Student: How does a nanobody grip a surface where oily side chains lie among charged and polar ones? The target is virulence-associated protein A' from Dichelobacter nodosus.

Target: MAPQRMKNPPHPGLLIKSDLDGLGINITEAAKALDVTRAALSEIINGKRGISAKMAWKLSKAFTNSDPEFWLALQAKYDLSQVGEQCADKVRVLWQPSSLDNEGIEVNSSENKVK

Starting nanobody: QVQLQESGGGLVQAGGSLRLSCAASERTDNFNVMGWFRQGPGKEREFAAAIITIADYTYYADSVKGRFTISRDNDKNTVYLQMNSLKPDDTAVYYCAAIRNFLLALYFNPGHWDYWGQGTQVTVSS

In silico complex, binder last:
Amino acid sequence: MAPQRMKNPPHPGLLIKSDLDGLGINITEAAKALDVTRAALSEIINGKRGISAKMAWKLSKAFTNSDPEFWLALQAKYDLSQVGEQCADKVRVLWQPSSLDNEGIEVNSSENKVK
Amino acid sequence: QVQLQESGGGLVQAGGSLRLSCAASERTDNFNVMGWFRQGPGKEREFAAAIITIADYTYYADSVKGRFTISRDNDKNTVYLQMNSLKPDDTAVYYCAAIRNFLLALYFNPGHWDYWGQGTQVTVSS
């Protein structure tokens, strides 16, 4: 069963801001610790810039109970929530599982050899 | 007001299993983290398991890793703790808890959790 999609997930920057506020760490201190400019971190926190793979690695070092995949997953869930399924309303189906039977021309294949 | 209500506790023999439920008064997606703490006789309340709801990313205390599984059903406003291979040392009051704001760095510390249930007793006999 596919994972349930979260509705209206927050931008990952807001989650970073919440952790910094809870730790009592200001944005200037956080930017130094992350080895990024204050401006770059501010753009992420304010939702104007997404989390890159490079930033995901830096965040995983700063918050050692996370990994880069976690931060990228947060960004991906946010990005999907911003566009919705209607962006694909005109897309034509090119393949679906039921076509595998047509490609399996060997229905009388090796499993019948033994009998 | 946010309410968390645990259920499913009870008496079980060592090696047995129990499933705890935590019903929340709102969707589990409304919290960034939900989890379970436990407090054994004469001990401090300790972290057991957590789930970060945005990605269903899970964390476990070393003492329960591999035996306990946290999960959630957002449609039912419920978090679960499946406890397998129970030992007498697992005897405790189990508390459901939640964090509204994301505190990834400090989830193991009970002082940083915003909402708490009343607890449910789990007793594991030999």
């Amino acid at each position: 069963m596919a994972p349930q999609r979260m509705k209206n997930p927050p931008h990952p920057g807001l989650l970073i801001k919440s952790d910094l506020d809870g730790l009592g760490i200001n944005i200037t201190e956080a930017a130094k610790a992350l080895d990024v400019t204050r401006a770059a971190l501010s753009e992420i926190i304010n939702g104007k810039r997404g989390i890159s793979a490079k930033m995901a690695w830096k965040l995983s070092k700063a918050f050692t109970n996370s990994d880069p995949e976690f931060w990228l997953a947060l960004q991906a869930k946010y990005d999907l929530s911003q566009v919705g399924e209607q962006c694909a309303d005109k897309v034509r189906v090119l393949w679906q599982p039921s076509s595998l039977d047509n490609e399996g021309i060997e229905v009388n294949s090796s499993e019948n050899k033994v009998k | 007001q946010v309410q968390l209500q645990e259920s499913g506790g009870g008496l079980v023999q060592a090696g047995g299993s129990l499933r705890l439920s935590c019903a929340a008064s709102e969707r589990t997606d409304n919290f960034n983290v939900m989890g379970w703490f436990r407090q054994g006789p004469g001990k401090e309340r300790e972290f057991a398991a957590a789930i970060i709801t945005i990605a269903d990313y899970t964390y476990y205390a070393d003492s329960v890793k591999g035996r306990f599984t946290i999960s959630r059903d957002n449609d039912k406003n419920t978090v679960y703790l499946q406890m397998n291979s129970l030992k007498p040392d697992d005897t405790a009051v189990y508390y459901c808890a939640a964090i509204r704001n994301f505190l990834l760095a400090l989830y193991f510390n009970p002082g940083h959790w915003d909402y708490w249930g009343q607890g449910t007793q789990v007793t594991v006999s030999s």

Tutor: It has to cover the oily parts while giving polar groups partners in place of water. Here the target's helices present L15, L23, F70, W71 and L74 along with D19, and a loop adds F63, N65 and D67. Numbering runs sequentially along each chain, without an antibody scheme. Every structure and binding change we discuss comes from computation, with no measurement to confirm it.

Student: In the nanobody's CDR3, L106 rests against the target's L23. What does L106A do?

Tutor: Computed binding stays about level. Alanine loses the contact, which suggests it contributes little. The starting design remains the running best.

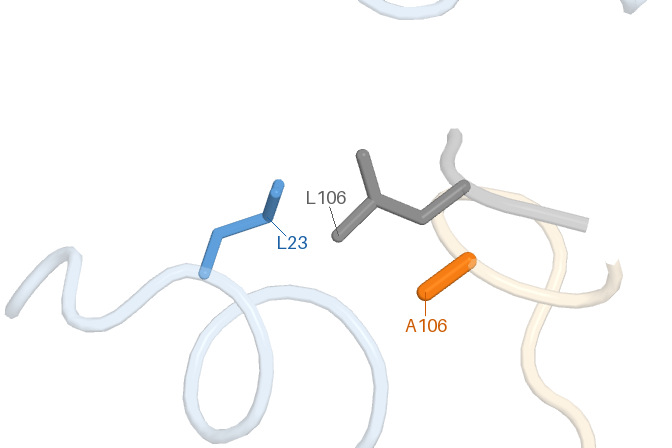
Binder mutation L106A near target L23, with the old side chain gray, the new one orange and target residues blue. Only one of the repeated predictions is pictured each time, with dashes for its possible hydrogen bonds; only those that persist from model to model count as bonds in the text.

Student: What about L106Y together with A55S, in CDR2, where alanine grazes the target's K77?

Tutor: Computed binding goes down. This variant cannot be placed reliably on the target, so contacts offer no explanation, and neither mutation can be singled out.

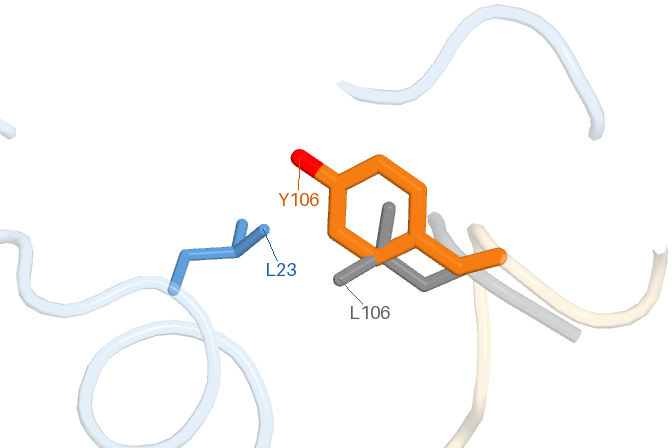
L106Y near target L23, with the variant overlaid on the earlier design's pose.

Student: And A55V alone, from that same light touch on K77?

Tutor: It is predicted to boost binding greatly. Valine nestles against the target's F70, A73 and L74, and its extra methyl groups probably cover oily surface beyond alanine's reach. This becomes the running best.

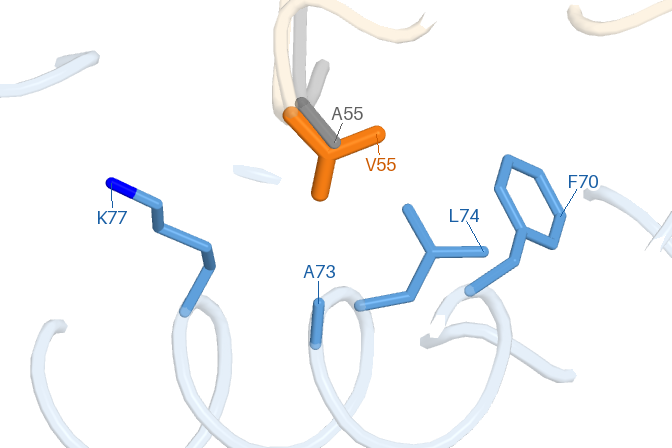
A55V with target F70, A73, L74 and K77.

Student: The binder's N30, in CDR1, has no lasting contact with the target. How does N30D fare?

Tutor: Computed binding hardly moves. Aspartate finds no partner either, so its charge seems to matter little here.

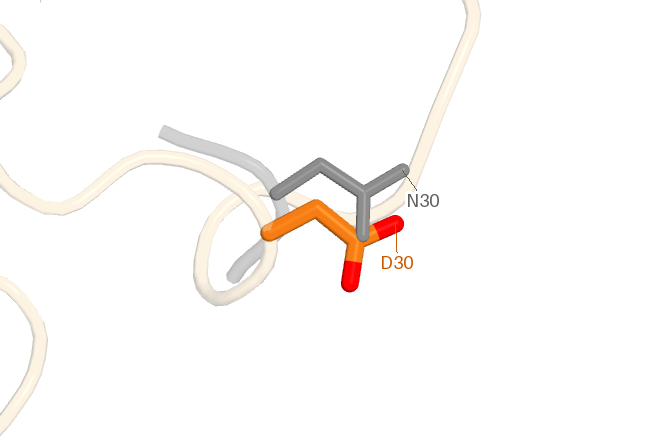
N30D, with no target residue close enough to draw.

Student: Suppose N30D comes with A105S. That CDR3 alanine touches the target's D19, L23 and F63, and its backbone hydrogen-bonds to D19.

Tutor: Again, computed binding holds steady. Residue 30 stays out of contact, while serine adds a hydrogen bond to D19 and loses L23, perhaps an even trade.

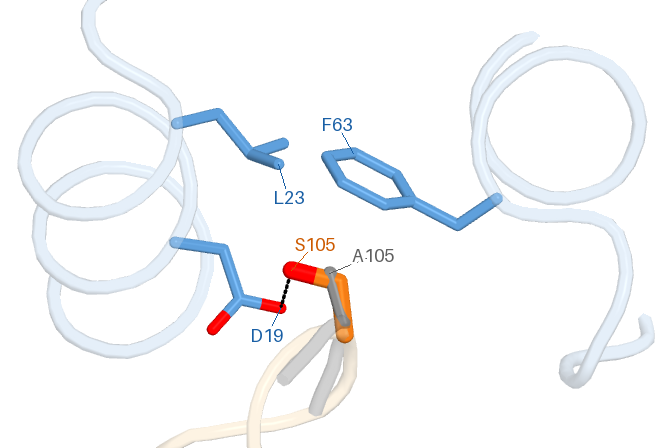
A105S with target D19, L23 and F63.

Student: Nearby, the binder's L103 brushes the target's L15, S18 and D19. What happens with L103R?

Tutor: Computed binding goes down. Arginine only skims S18 and D19, forming no salt bridge, while the binder's A105 loses its packing against D19 and L106 loses L23. The long, charged side chain may unsettle the loop.

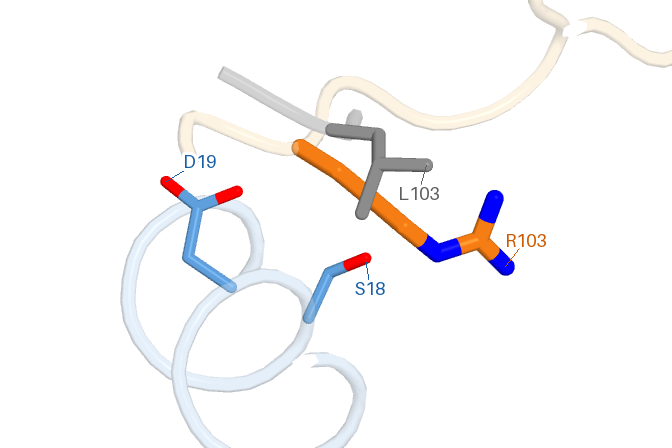
L103R with target S18 and D19.

Student: What of A105S by itself, where alanine meets D19, L23 and F63?

Tutor: Predicted binding is essentially unchanged. Serine keeps L23 and F63 and gains the hydrogen bond to D19, which may only repay the cost of taking water away from those polar groups.

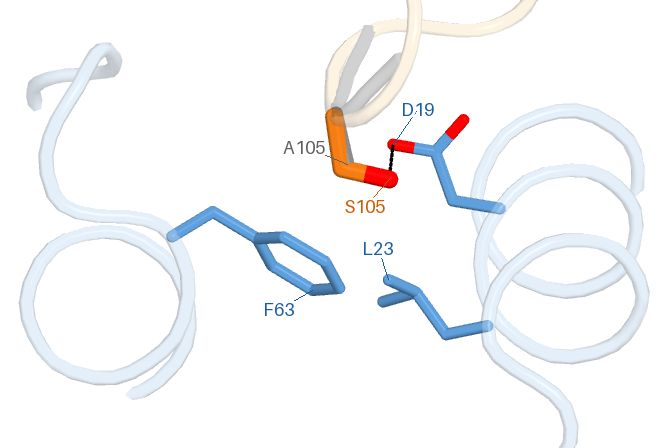
A105S with target D19, L23 and F63.

Student: In CDR1, R27 lightly touches the target's Q4 and R5. How about R27W?

Tutor: It makes little difference to computed binding. Tryptophan settles against nothing on the target, and the binder's A105 loses its packing against D19. Those contacts appear dispensable, and the running best still carries only A55V.

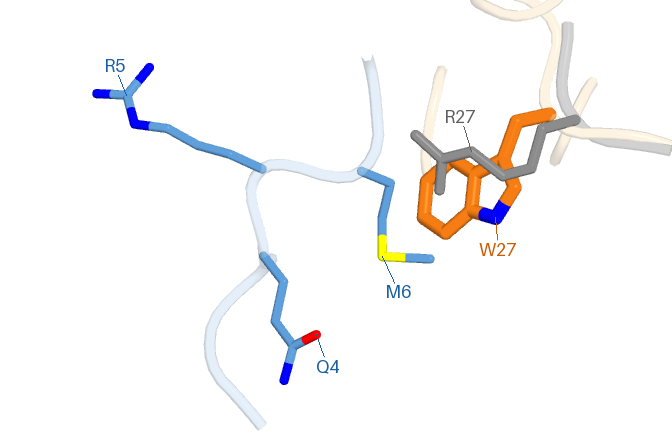
R27W with target Q4, R5 and M6.

Student: Neither I99 nor F108, in CDR3, holds a contact with the target. What do I99L and F108Q do together?

Tutor: Computed binding goes up, and both join A55V in the running best. The new residues also stay off the target, so contacts don't explain the gain. They might alter how the loop sits, but their contributions cannot be separated.

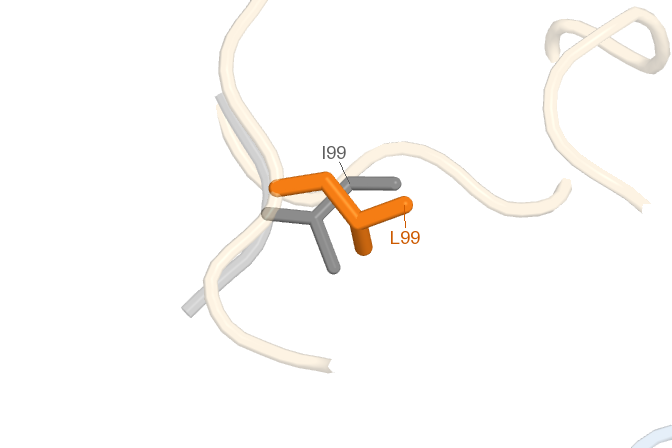
I99L, with no target residue close enough to draw.

Student: The binder's L104 lies against the target's F63, N65, F70 and W71, with backbone hydrogen bonds to D19 and N65. What about L104V?

Tutor: Computed binding goes down sharply. Valine keeps the backbone bonds and touches F70 and W71, but its packing against F63 and N65 is gone, and the binder's Y57 lets go of D67. Valine is probably too short for this pocket.

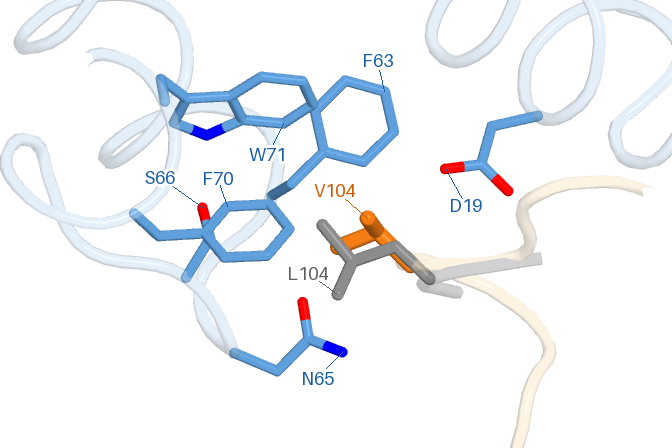
L104V with target D19, F63, N65, S66, F70 and W71.

Student: How do N30D and A105S fare on this running best, where N30 grazes the target's K7 and A105 meets L23 and F63?

Tutor: This time the pair is predicted to diminish binding. Aspartate loses K7, while serine keeps L23 and F63 and hydrogen-bonds to D19. These contacts give no clear cause, but a pair tolerated in one background need not be tolerated in another.

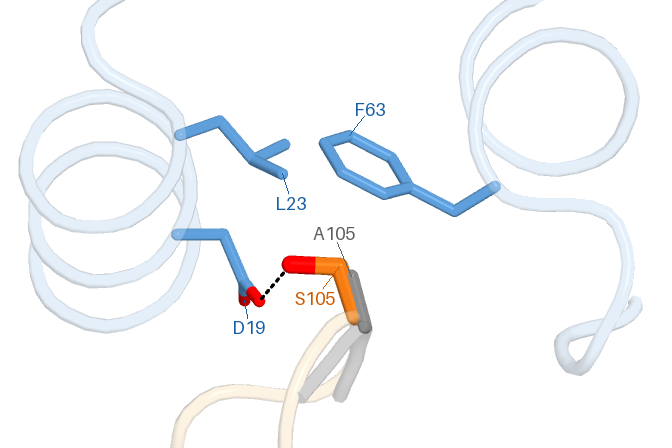
A105S with target D19, L23 and F63.

Student: The binder's L106 now rests on the target's G22, and Y107 hydrogen-bonds to N65. What do L106V and Y107N do?

Tutor: Computed binding goes down, even though valine touches both G22 and L23 and the binder's F102 gains L74. Asparagine misses N65, the binder's Y59 loses N65 too, and Y57 loses its bond to the F70 backbone. That frayed polar network may be responsible, though neither mutation is isolated.

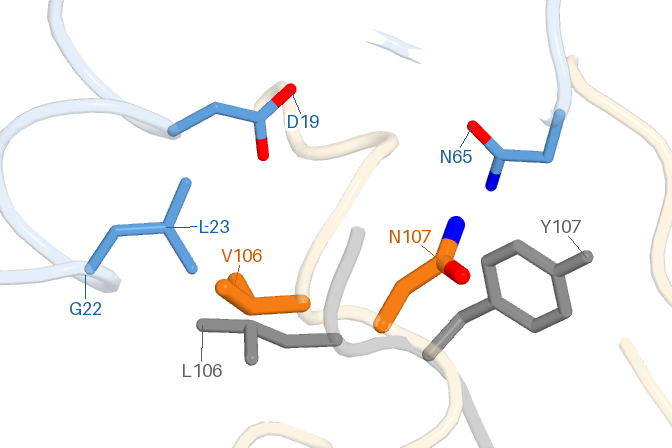
L106V and Y107N with target D19, G22, L23 and N65.

Student: In CDR2, Y59 leans on the target's N65 and hydrogen-bonds to its backbone. And Y59K?

Tutor: It is predicted to diminish binding. Lysine keeps the hydrogen bond but not the packing, and the binder's Y57 loses its bond to the F70 backbone. The flat ring likely gives support that a flexible chain cannot.

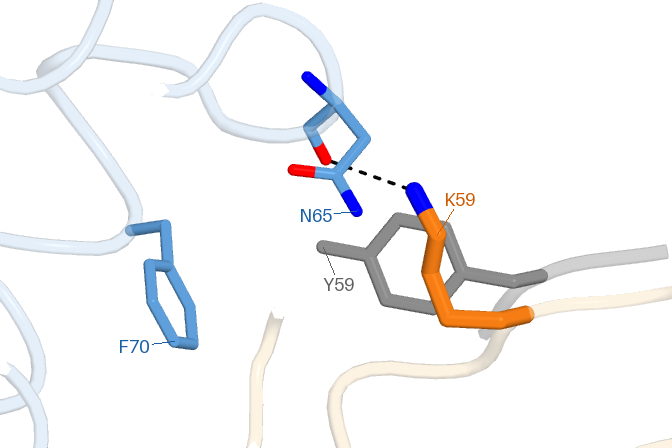
Y59K with target N65 and F70.

Student: Consider I54Y with Y107N. The CDR2 isoleucine contacts the target's P10, L74 and K77, while Y107 bonds to N65.

Tutor: Computed binding goes down steeply. The new tyrosine keeps those neighbours and adds P9, but asparagine misses N65, and the binder's Y57 and Y59 lose the same contacts as in the other Y107N variant. That repetition casts suspicion on Y107N, although the bulk at 54 may also cost something.

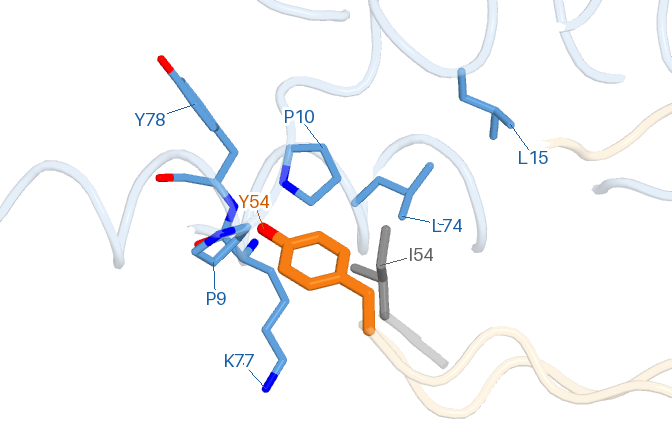
I54Y with target P9, P10, L15, L74, K77 and Y78.

Student: What about L103R with A105S? Here the L103 backbone bonds to the target's D19, and A105 sits against L23 and F63.

Tutor: Down goes computed binding. Arginine bonds to S18 but gives up the backbone bond to D19, serine bonds to D19 but loses F63, and the binder's Y57 stops packing against D67. The new hydrogen bonds apparently fail to compensate.

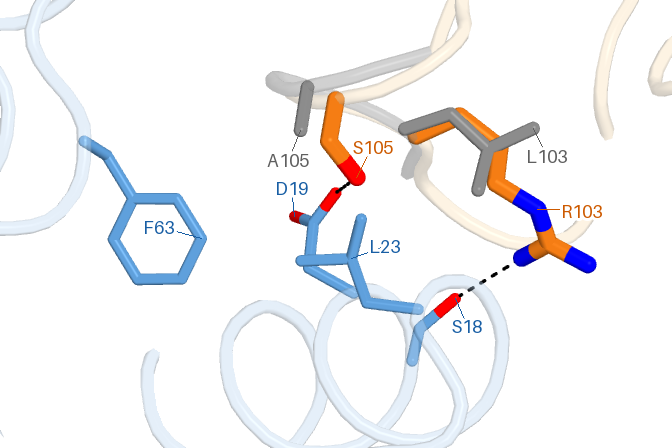
L103R and A105S with target S18, D19, L23 and F63.

Student: And L103R with L104I? Both leucines bond to D19 through their backbones, and L104 also bonds to N65 and sits among F63, N65, F70 and W71.

Tutor: This variant is predicted to diminish binding. Arginine makes only glancing contacts. Isoleucine keeps its backbone bonds and touches L15 and F70, but no longer packs against F63, N65 or W71. The binder's Y107 gains packing against N65. Either mutation could be responsible, since L103R alone also lowers computed binding.

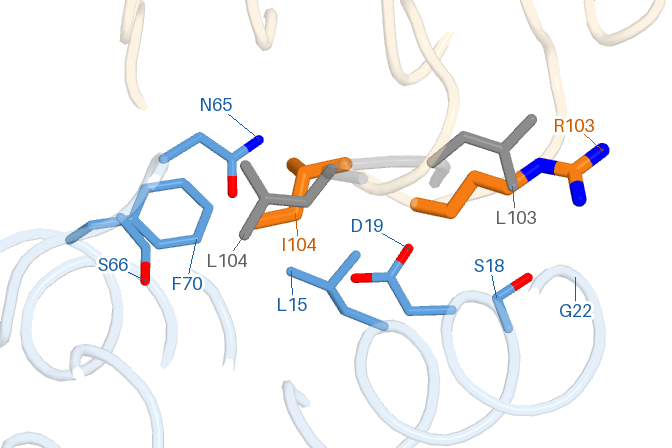
L103R and L104I with target L15, S18, D19, G22, N65, S66 and F70.

Student: What does L104F do in that same pocket of F63, N65, F70 and W71?

Tutor: Computed binding goes down. Phenylalanine reaches S66 but loses W71 and the backbone bond to N65, while the binder's Y57 stops packing against D67. Taken with valine and isoleucine, this suggests that the pocket suits leucine's particular length and branching.

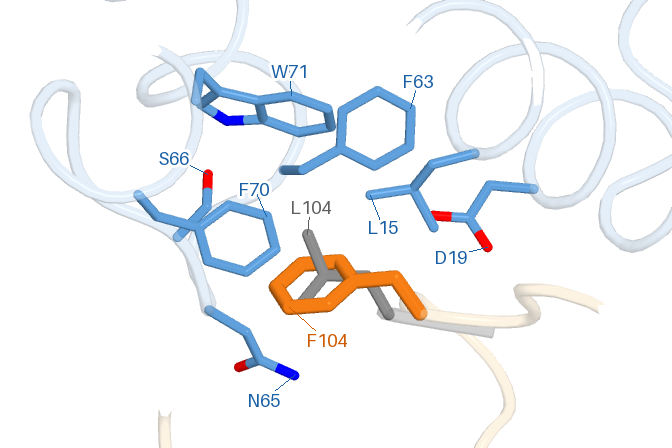
L104F with target L15, D19, F63, N65, S66, F70 and W71.

Student: Which design comes out best overall?

Tutor: The one carrying A55V, I99L and F108Q. Its computed binding is far above the start's, though confidence in the modelled interface is only moderate.

Final nanobody: QVQLQESGGGLVQAGGSLRLSCAASERTDNFNVMGWFRQGPGKEREFAAAIITIVDYTYYADSVKGRFTISRDNDKNTVYLQMNSLKPDDTAVYYCAALRNFLLALYQNPGHWDYWGQGTQVTVSS

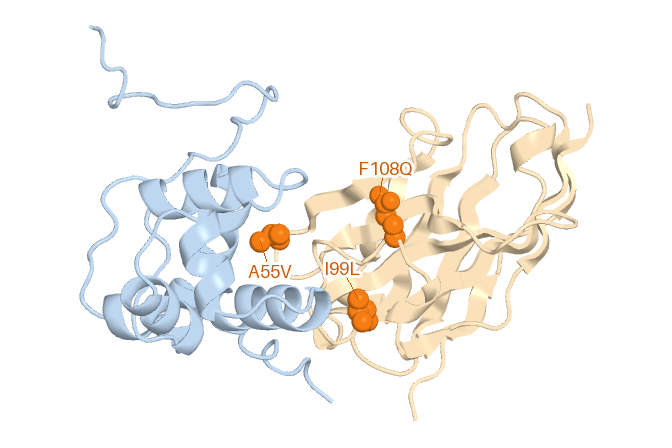
The final complex, with the target pale blue, the binder pale orange and side chains that differ from the start as orange spheres.

Student: So what does this target want from a binder?

Tutor: The predictions favor well-fitted oily side chains framed by hydrogen bonds. On the binder, that means valine at 55 against the target's F70, A73 and L74, and leucine at 104 among F63, F70 and W71, with the backbone at 103 and 104 bonded to D19. They favor keeping I54, A105 and the tyrosines at 57, 59 and 107, which engage the target from N65 to F70. L99 and Q108 are favored as a pair, while 27 and 106 show some tolerance.

They disfavor arginine at 103, lysine at 59, a smaller or larger side chain at 104, and both combinations containing Y107N. An added hydrogen bond to D19 from serine at 105 brings no predicted gain.